The binder covers a largely helical face of a helicase associated domain-containing protein from an unclassified Streptomyces. Leucine, valine and tryptophan side chains make up the middle of this surface, with glutamines and arginines around them and a loop bearing proline, valine and tryptophan along one edge. The binder is a 63-residue helical miniprotein that starts out lying against it by its first and third helices. Every structure and outcome here is a computed prediction, and none rests on a binding measurement.

Target sequence: MAGTLEAGRVGDLEKLGMVWSEQDASWADGIAVAKEYTAVHGHFLPPTTAVWDGHPNGVWAKNARAAARRAAANKELRAAGRPVPSAAGAMTDARRDEVDAIAPGWCPVWDTGWQRCLRLVQSHVQAGGSLPEAAGDVVVQGEDLGRWVTAQRYGWE

Starting binder sequence: SKEEKIAREAFKEIEALFKTEEDKELLKRFYEKRKKRAGESFRDVMKAQLLAFLDALEVISKR

A model of the two together, with the target as the first chain:
């Protein structure tokens, strides 16, 4: 009787420990991929569809940004003395620090696609390139920077 | 407002892409110029920031 209950509780605890370990291992895998991606691309703003080294790092980054934004919103509520609706899905400070150390600016307050193109154009110019002026002029990491620059300038002026 | 906060933080993020105080000041000058011609909506403010960014990069690219 007691041995059976203890064996069942050991199994339940092992499942819970495995789940926590799998979550930590999954995070560690995502971080390792983020480091490699950033080293190659110069930013950690992958498109949502990106897959790097067999990992869906675009979706991972999108989910990480959502968790970071939830954590920031919860901090604002606490600072205002208001109830925090849930801590579930909010990024911990330790995890935020890990991603920040890889690539400051990975979680922009505005459109990530615009931020990516801004970074790519800035990097192109910093490397000695001219500002792209036409579609097809400069294609970097699958982004047509000339088309993007023209779309911003032409569509607003 | 929430949109005004977002716009201020977005400009800080754009500004951080520029390495020197000279280049940050160039960005700010272009933004003030663009802002005079822009509407006051959030979309108009964000457009002014993007255009100022491109203006500054164009000057820098010719150095």
């Amino acid at each position: 009787m007691a041995g059976t209950l203890e064996a069942g509780r050991v199994g339940d605890l092992e499942k819970l420990g495995m789940v926590w370990s799998e979550q930590d291992a999954s995070w560690a895998d995502g971080i390792a991929v983020a480091k490699e991606y950033t080293a190659v691309h110069g930013h950690f703003l992958p498109p949502t569809t990106a897959v790097w080294d067999g990992h869906p790092n675009g979706v991972w980054a999108k989910n990480a940004r959502a968790a970071a934004r939830r954590a920031a919103a919860n901090k604002e509520l606490r600072a205002a003395g208001r109830p925090v609706p849930s801590a579930a899905g909010a990024m911990t400070d330790a995890r935020r620090d890990e991603v920040d150390a890889i690539a400051p600016g990975w979680c922009p307050v505005w459109d990530t696609g615009w931020q990516r193109c801004l970074r790519l154009v800035q990097s192109h110019v910093q490397a000695g390139g001219s500002l792209p002026e036409a579609a097809g002029d400069v294609v970097v990491q699958g982004e047509d920077l000339g088309r993007w620059v023209t779309a911003q300038r032409y569509g607003w002026e | 407002s929430k949109e005004e906060k977002i716009a201020r933080e977005a400009f800080k993020e754009i500004e951080a892409l520029f390495k020197t105080e000279e280049d940050k000041e160039l960005l700010k000058r272009f933004y003030e110029k663009r802002k005079k011609r822009a509407g006051e909506s959030f979309r108009d403010v964000m457009k002014a920031q993007l255009l100022a960014f491109l203006d500054a990069l164009e000057v820098i690219s010719k150095r």

Each step makes one or more substitutions in the reference, meaning the best design so far, and is compared with it.

## Step 1: Proline in helix 1

E9P scores far below the starting design. The binder's E9 rests against target V109 in the edge loop, whereas proline makes no lasting contact, and binder L50 also comes away from target L118. Proline lacks the amide hydrogen that a helical hydrogen bond needs, so a distorted helix 1 is the likely cause.

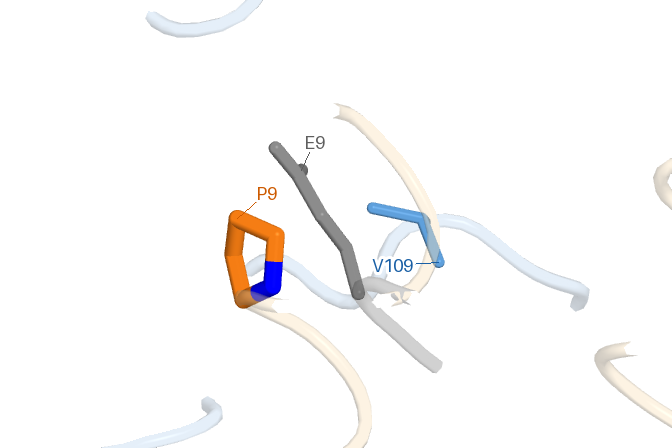
E9P beside target V109, with the old side chain in gray, the new one in orange and target residues in blue. The close-ups each come from a single predicted structure, whose polar contacts are dashed; some don't hold up in repeat predictions, and the text doesn't count them.

## Step 2: Leucine in helix 2

R34L is predicted to boost binding and becomes the reference. R34 has no persistent partner on the target, but leucine reaches target W156, as binder L51 now does too. Binder S61 loses touch with target S130. Covering the indole ring with nonpolar side chains plausibly accounts for the gain.

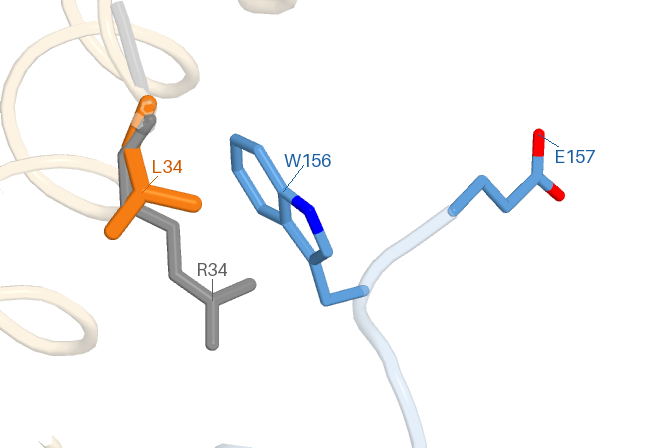
R34L with target W156 and E157.

## Step 3: Arginine at position 13

With E13R, the design ranks far worse than the reference. E13 lies against target P108 and V109 and hydrogen bonds to the V109 backbone, while arginine only grazes target P104 and G105. The binder's K5 salt bridge to target E76 goes too, along with binder E9 on V109 and F42 on target W110. A carboxylate can accept a hydrogen bond from a backbone NH and arginine cannot, which suggests that helix 1 has lost an anchor.

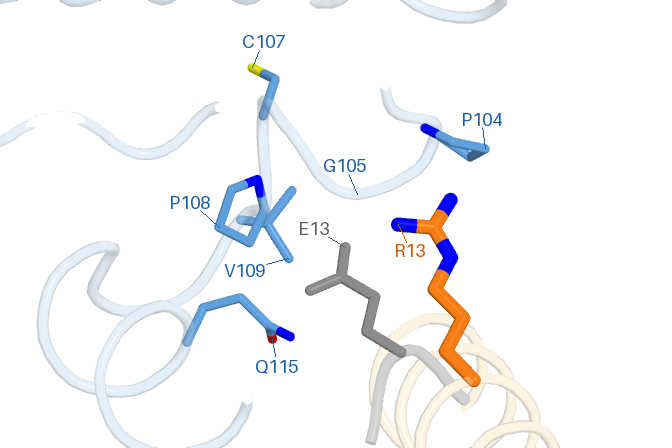
E13R with the target loop from P104 to V109, and Q115.

## Step 4: Positions 13, 19 and 55

E13K/K19R/D55W scores far below the reference, and the prediction finds no reliable placement for the binder. In the reference, E13 holds the target's V109 backbone, K19 brushes target Q126, and D55 forms a salt bridge with target R153. Removing both acidic groups could loosen separate parts of the interface, but their shares cannot be told apart here.

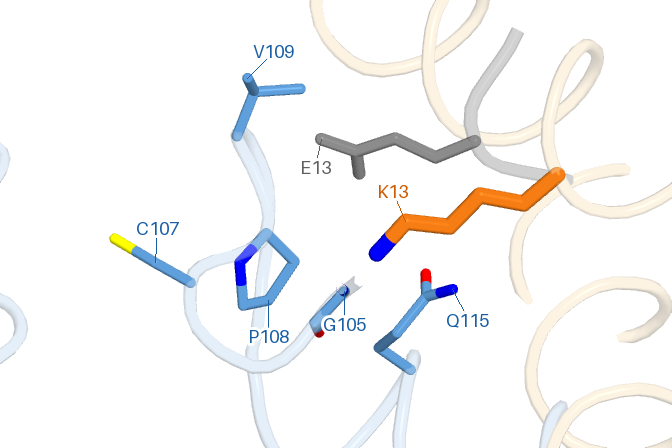
E13K, laid onto the earlier design's pose, near target P108, V109 and Q115.

## Step 5: A substitution in each helix

E9Q/L34Y/L50V ranks better, and all three substitutions are carried forward. Glutamine keeps the contact with target V109. Tyrosine gives up the leucine's hold on target W156 and finds no stable replacement in this model. Valine still meets target W114 and Q152 but falls short of L118 and W148, which L50 reaches. Since contacts are lost, they do not explain the gain, and no single substitution can be credited.

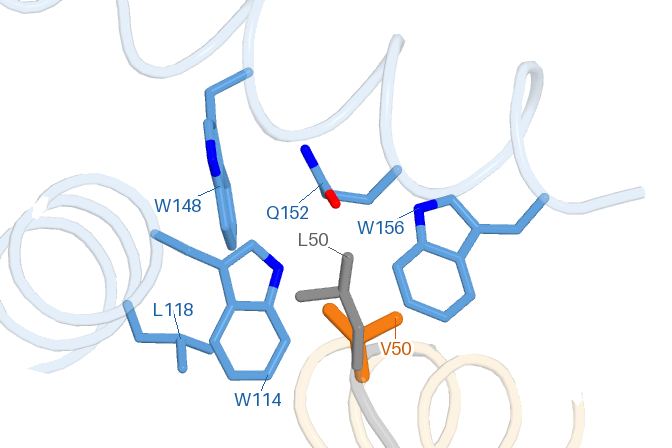
L50V among target W114, L118, W148, Q152 and W156.

## Step 6: The end of helix 3

F53L/L57M/S61N is predicted to bind far worse, with no trustworthy pose to inspect. In the reference, F53 covers target L118 and Q122, L57 sits on V121, Q122 and V125, and S61 skims V125 and the following loop. Shrinking the aromatic residue while reshaping its neighbors may spoil the fit along this target helix, though any of the three could be responsible.

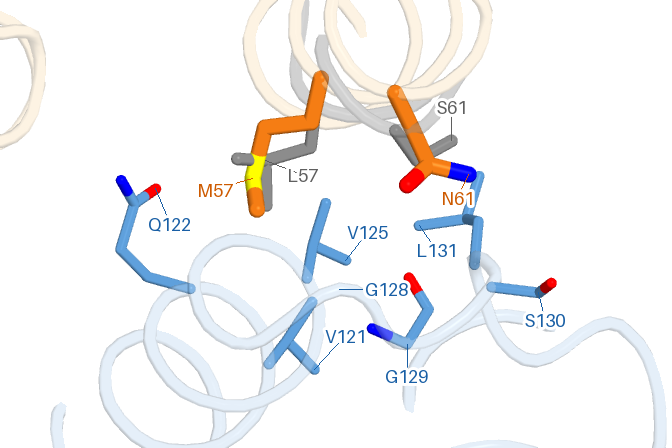
L57M and S61N beside target V121, Q122, V125 and the loop from G128 to L131.

## Step 7: Phenylalanine at position 9

Q9F ranks worse than the reference. A nonpolar ring might seem a good partner for target V109, yet it fails to keep the glutamine's contact there. Binder E13 also loses its packing on target P108 and V109 and its backbone hydrogen bond, which binder A10 settling on target W110 does not offset. The ring appears to disturb how helix 1 meets the loop.

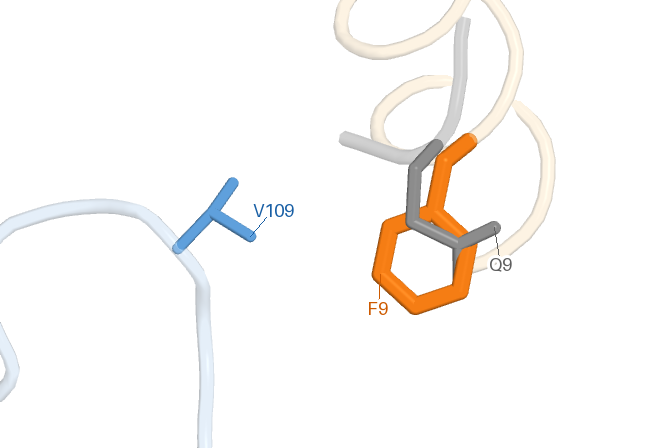
Q9F next to target V109.

## Step 8: Phenylalanine at position 17

L17F is predicted to diminish binding sharply. Like leucine, phenylalanine lies on target L118, R119 and Q122 and keeps a main-chain hydrogen bond to Q122, and it extends to Q115 as well. However, binder E13 releases target V109, and binder F42 leaves target W110. The extra bulk probably shifts the helix, buying a local contact at the expense of the loop.

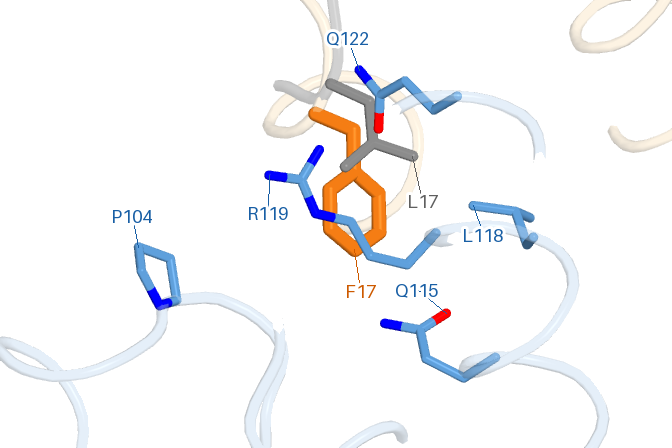
L17F with target Q115, L118, R119 and Q122.

## Step 9: Methionine in helix 3

L54M scores far below the reference. Both side chains touch target V149, Q152 and R153, so the local contacts give no explanation. Farther away, binder E13 stops packing on target P108 and V109, and F42 separates from target W110. Branched leucine may seat helix 3 more precisely than flexible methionine does.

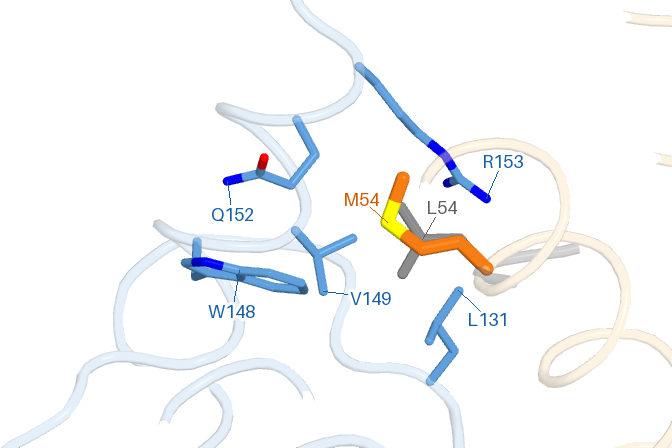
L54M with target V149, Q152, R153 and their neighbors.

## Step 10: Neutral polar side chains

The combination E13Q/E58Q/S61T ranks far worse. Q13 keeps the glutamate's contacts with target P108 and V109 and adds a hydrogen bond to the C107 backbone, while T61 sits more firmly on target V125 than serine does. Q58, however, only skims target L131 and R153, where E58 packs on the former and forms a salt bridge with the latter. Binder L54 also leaves R153, and L17 leaves target L118. The lost salt bridge is a reasonable suspect, although a cost from neutralizing position 13 cannot be excluded.

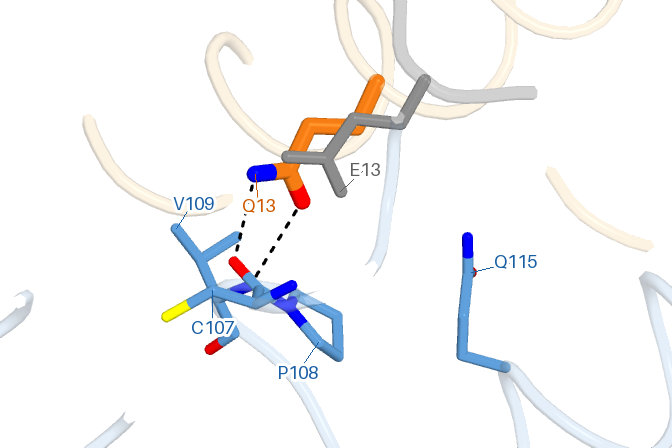
E13Q with target C107, P108, V109 and Q115.

## Step 11: Glycine at position 58

On its own, E58G is predicted to bind far worse. The salt bridge to target R153 disappears and only a faint contact with L131 remains, while binder E13 and F42 lose packing on the edge loop. Removing the charge near target E133 evidently does not compensate. Glycine also destabilizes helices, but this result and that for Q58 both fit a need for the acid.

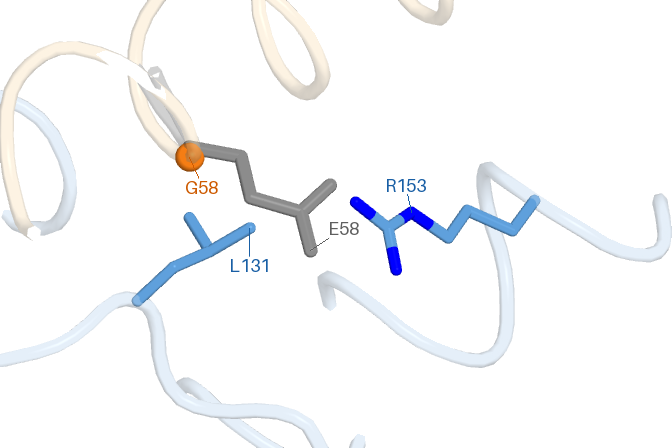
E58G with target L131 and R153.

## Step 12: Tryptophan near the C terminus

I60W scores about level with the reference, which stays unchanged. Isoleucine hardly reaches target V125, whereas tryptophan lies across V125 and Q126. Meanwhile binder L17 loses packing on target L118 and Q122, and L54 on R153. Added contact at the rim seems to be cancelled by losses nearer the center.

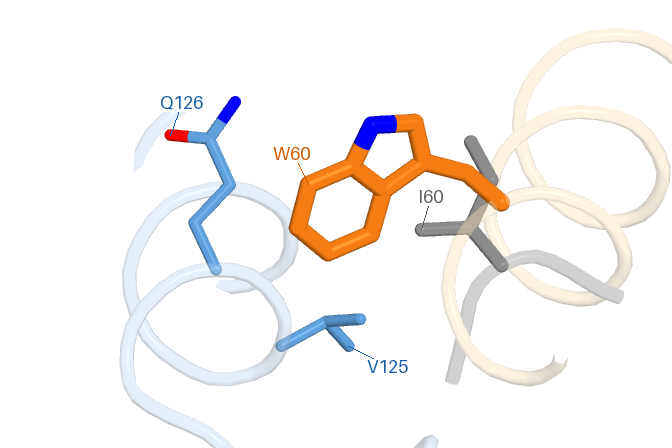
I60W with target V125 and Q126.

## Step 13: Positions 13, 17 and 57

E13F/L17Q/L57H ranks far worse than the reference. F13 moves from target P108 and V109 to G105 and Q115, with no backbone hydrogen bond. Q17 hydrogen bonds to target R119 but abandons L118, and H57 retains V125 while losing V121 and Q122. Polar groups now replace leucines that covered nonpolar surface, and the loop anchor is gone, so each change may contribute.

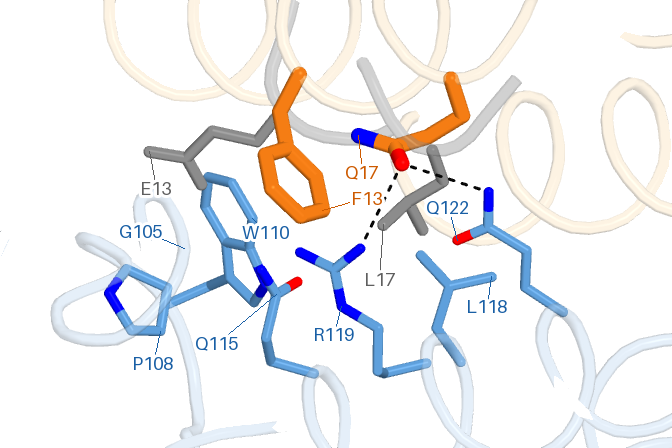
E13F and L17Q with target residues including G105, P108, Q115, L118, R119 and Q122.

## Step 14: The start of helix 3

F42Y/K47E/V50F is predicted to diminish binding greatly. Y42 meets target W110 more weakly than phenylalanine does, and E47, like lysine, rests on target W156. F50 keeps target W114 and trades Q152 for W110 and L118, while binder I14 and L17 both lose L118. The large ring may crowd helix 1 off that leucine, but the hydroxyl and the charge reversal are not tested separately.

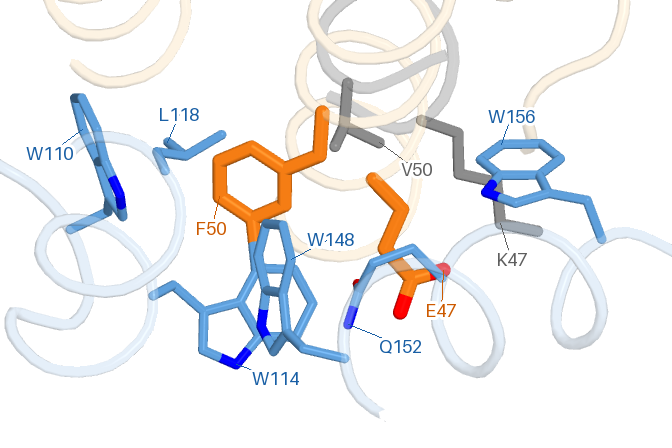
V50F and K47E with target W110, W114, L118, W148, Q152 and W156.

## Step 15: Positions 6, 9 and 42

For I6E/Q9H/F42I, predicted binding is essentially unchanged, and the reference stands. E6 and H9 still touch target V109, and I42 still touches W110. Binder A10 gains contact with both, while E13 loses target P108 and L17 loses L118. These positions appear to tolerate varied chemistry, unless opposing effects cancel.

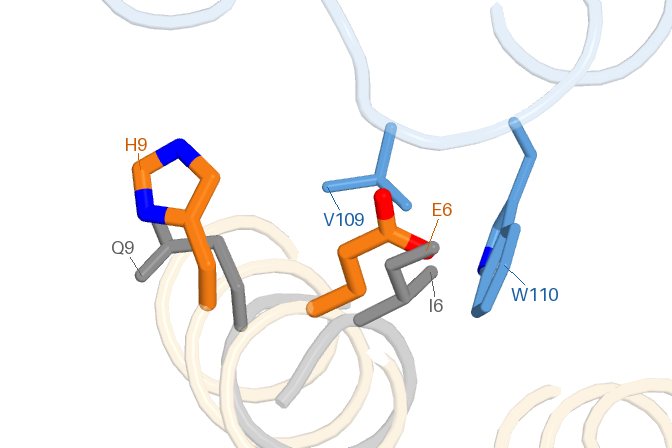
I6E and Q9H with target V109 and W110.

## Step 16: Lysine at position 13

E13K alone scores far below the reference. Lysine replaces none of the glutamate's contacts with target P108 and V109, and binder Q9, L17 and F42 come off target V109, L118 and W110, respectively. A new main-chain hydrogen bond from L17 to target Q126 is not enough. As with arginine, the likely problem is a cationic donor where the loop needs an acceptor, and this substitution could account for much of the loss in step 4.

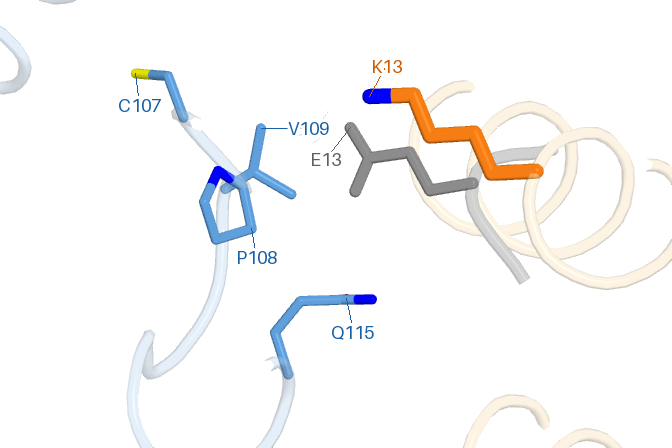
E13K with target C107, P108, V109 and Q115.

## Step 17: Tyrosine after helix 1

K19Y is predicted to bind better and becomes the reference. In this binder loop, lysine simply leans on target Q126. Tyrosine keeps that contact and adds hydrogen bonds to target R119 and Q122, with no losses elsewhere. Its rigid ring and hydroxyl seem well suited to this polar rim.

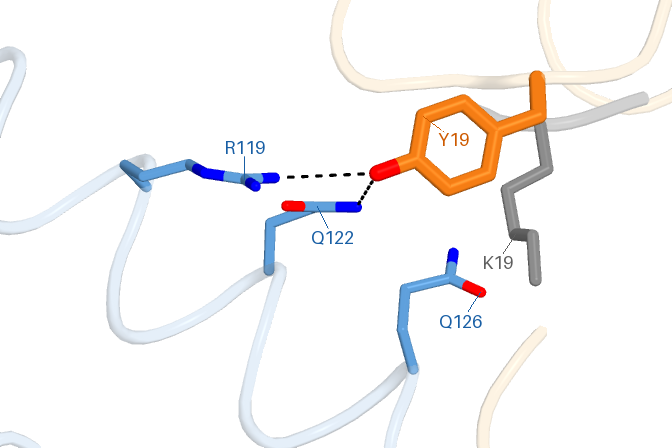
K19Y with target R119, Q122 and Q126.

## Step 18: Along helix 1

A10S/E13W/L17M ranks worse than the reference. S10 meets target W110, where alanine only brushes V109, and M17 preserves the leucine's contacts. W13 forfeits the V109 backbone hydrogen bond and lies on target P104, G105 and Q115 instead, while binder I14, F42 and V50 lose target W114, W110 and W148, respectively. The drop is smaller than with other replacements of E13, perhaps because the indole finds alternative packing, though the accompanying substitutions may matter.

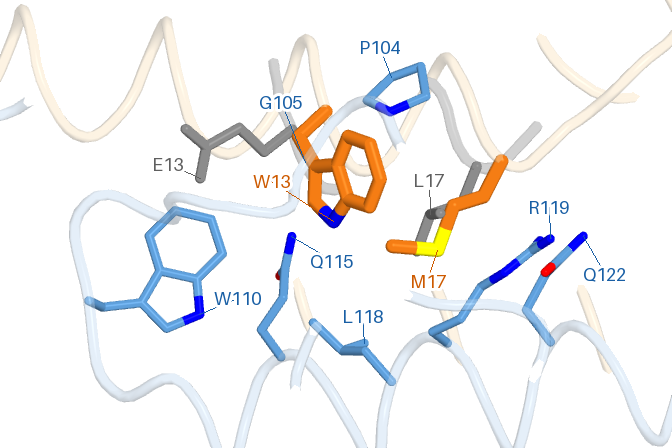
L17M and E13W with target residues including P104, G105, Q115, L118, R119 and Q122.

## The best design and what the target favors

The best design comes from step 17 and carries E9Q/K19Y/R34Y/L50V. It scores far above the start, and its interface is predicted with confidence. In this model, binder Y34 does rest on target W156, alongside R37.

Final binder sequence: SKEEKIARQAFKEIEALFYTEEDKELLKRFYEKYKKRAGESFRDVMKAQVLAFLDALEVISKR

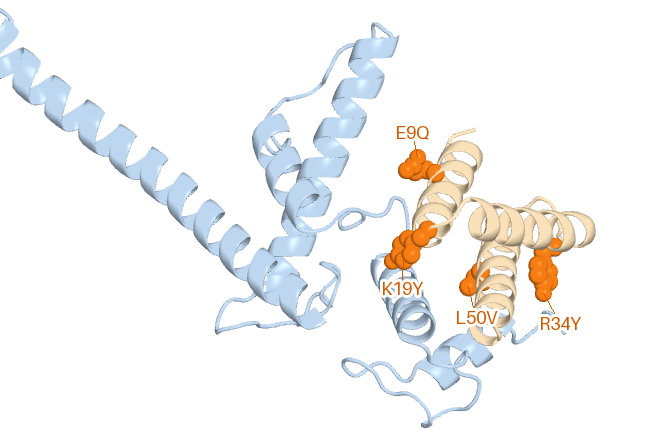
The final complex, with the target in pale blue, the binder in pale orange and side chains that differ from the start as orange spheres.

The predictions favor an acidic residue toward each end of the interface: binder E13 at the backbone of target V109, and E58, accompanied by D55, at target R153. Between them, they favor a closely fitted nonpolar core, with leucine at binder positions 17 and 54. F53 and L57 cover the target helix from L118 to V125, and V50 sits by target W114, though these positions are tested only in combinations. At the margins, the models reward tyrosine at 19 for hydrogen bonding to target R119 and Q122, and leucine over arginine at 34 beside W156, with tyrosine there also compatible with a high rank.

Binder positions 6, 42 and 60 appear more forgiving, and position 9 accommodates glutamate, glutamine or histidine. The predictions argue against proline or phenylalanine at 9, a positive charge at 13, phenylalanine at 17, methionine at 54 and removal of the acid at 58. Larger side chains are favored only where they add contacts without loosening the binder's hold on the target's edge loop and central leucine.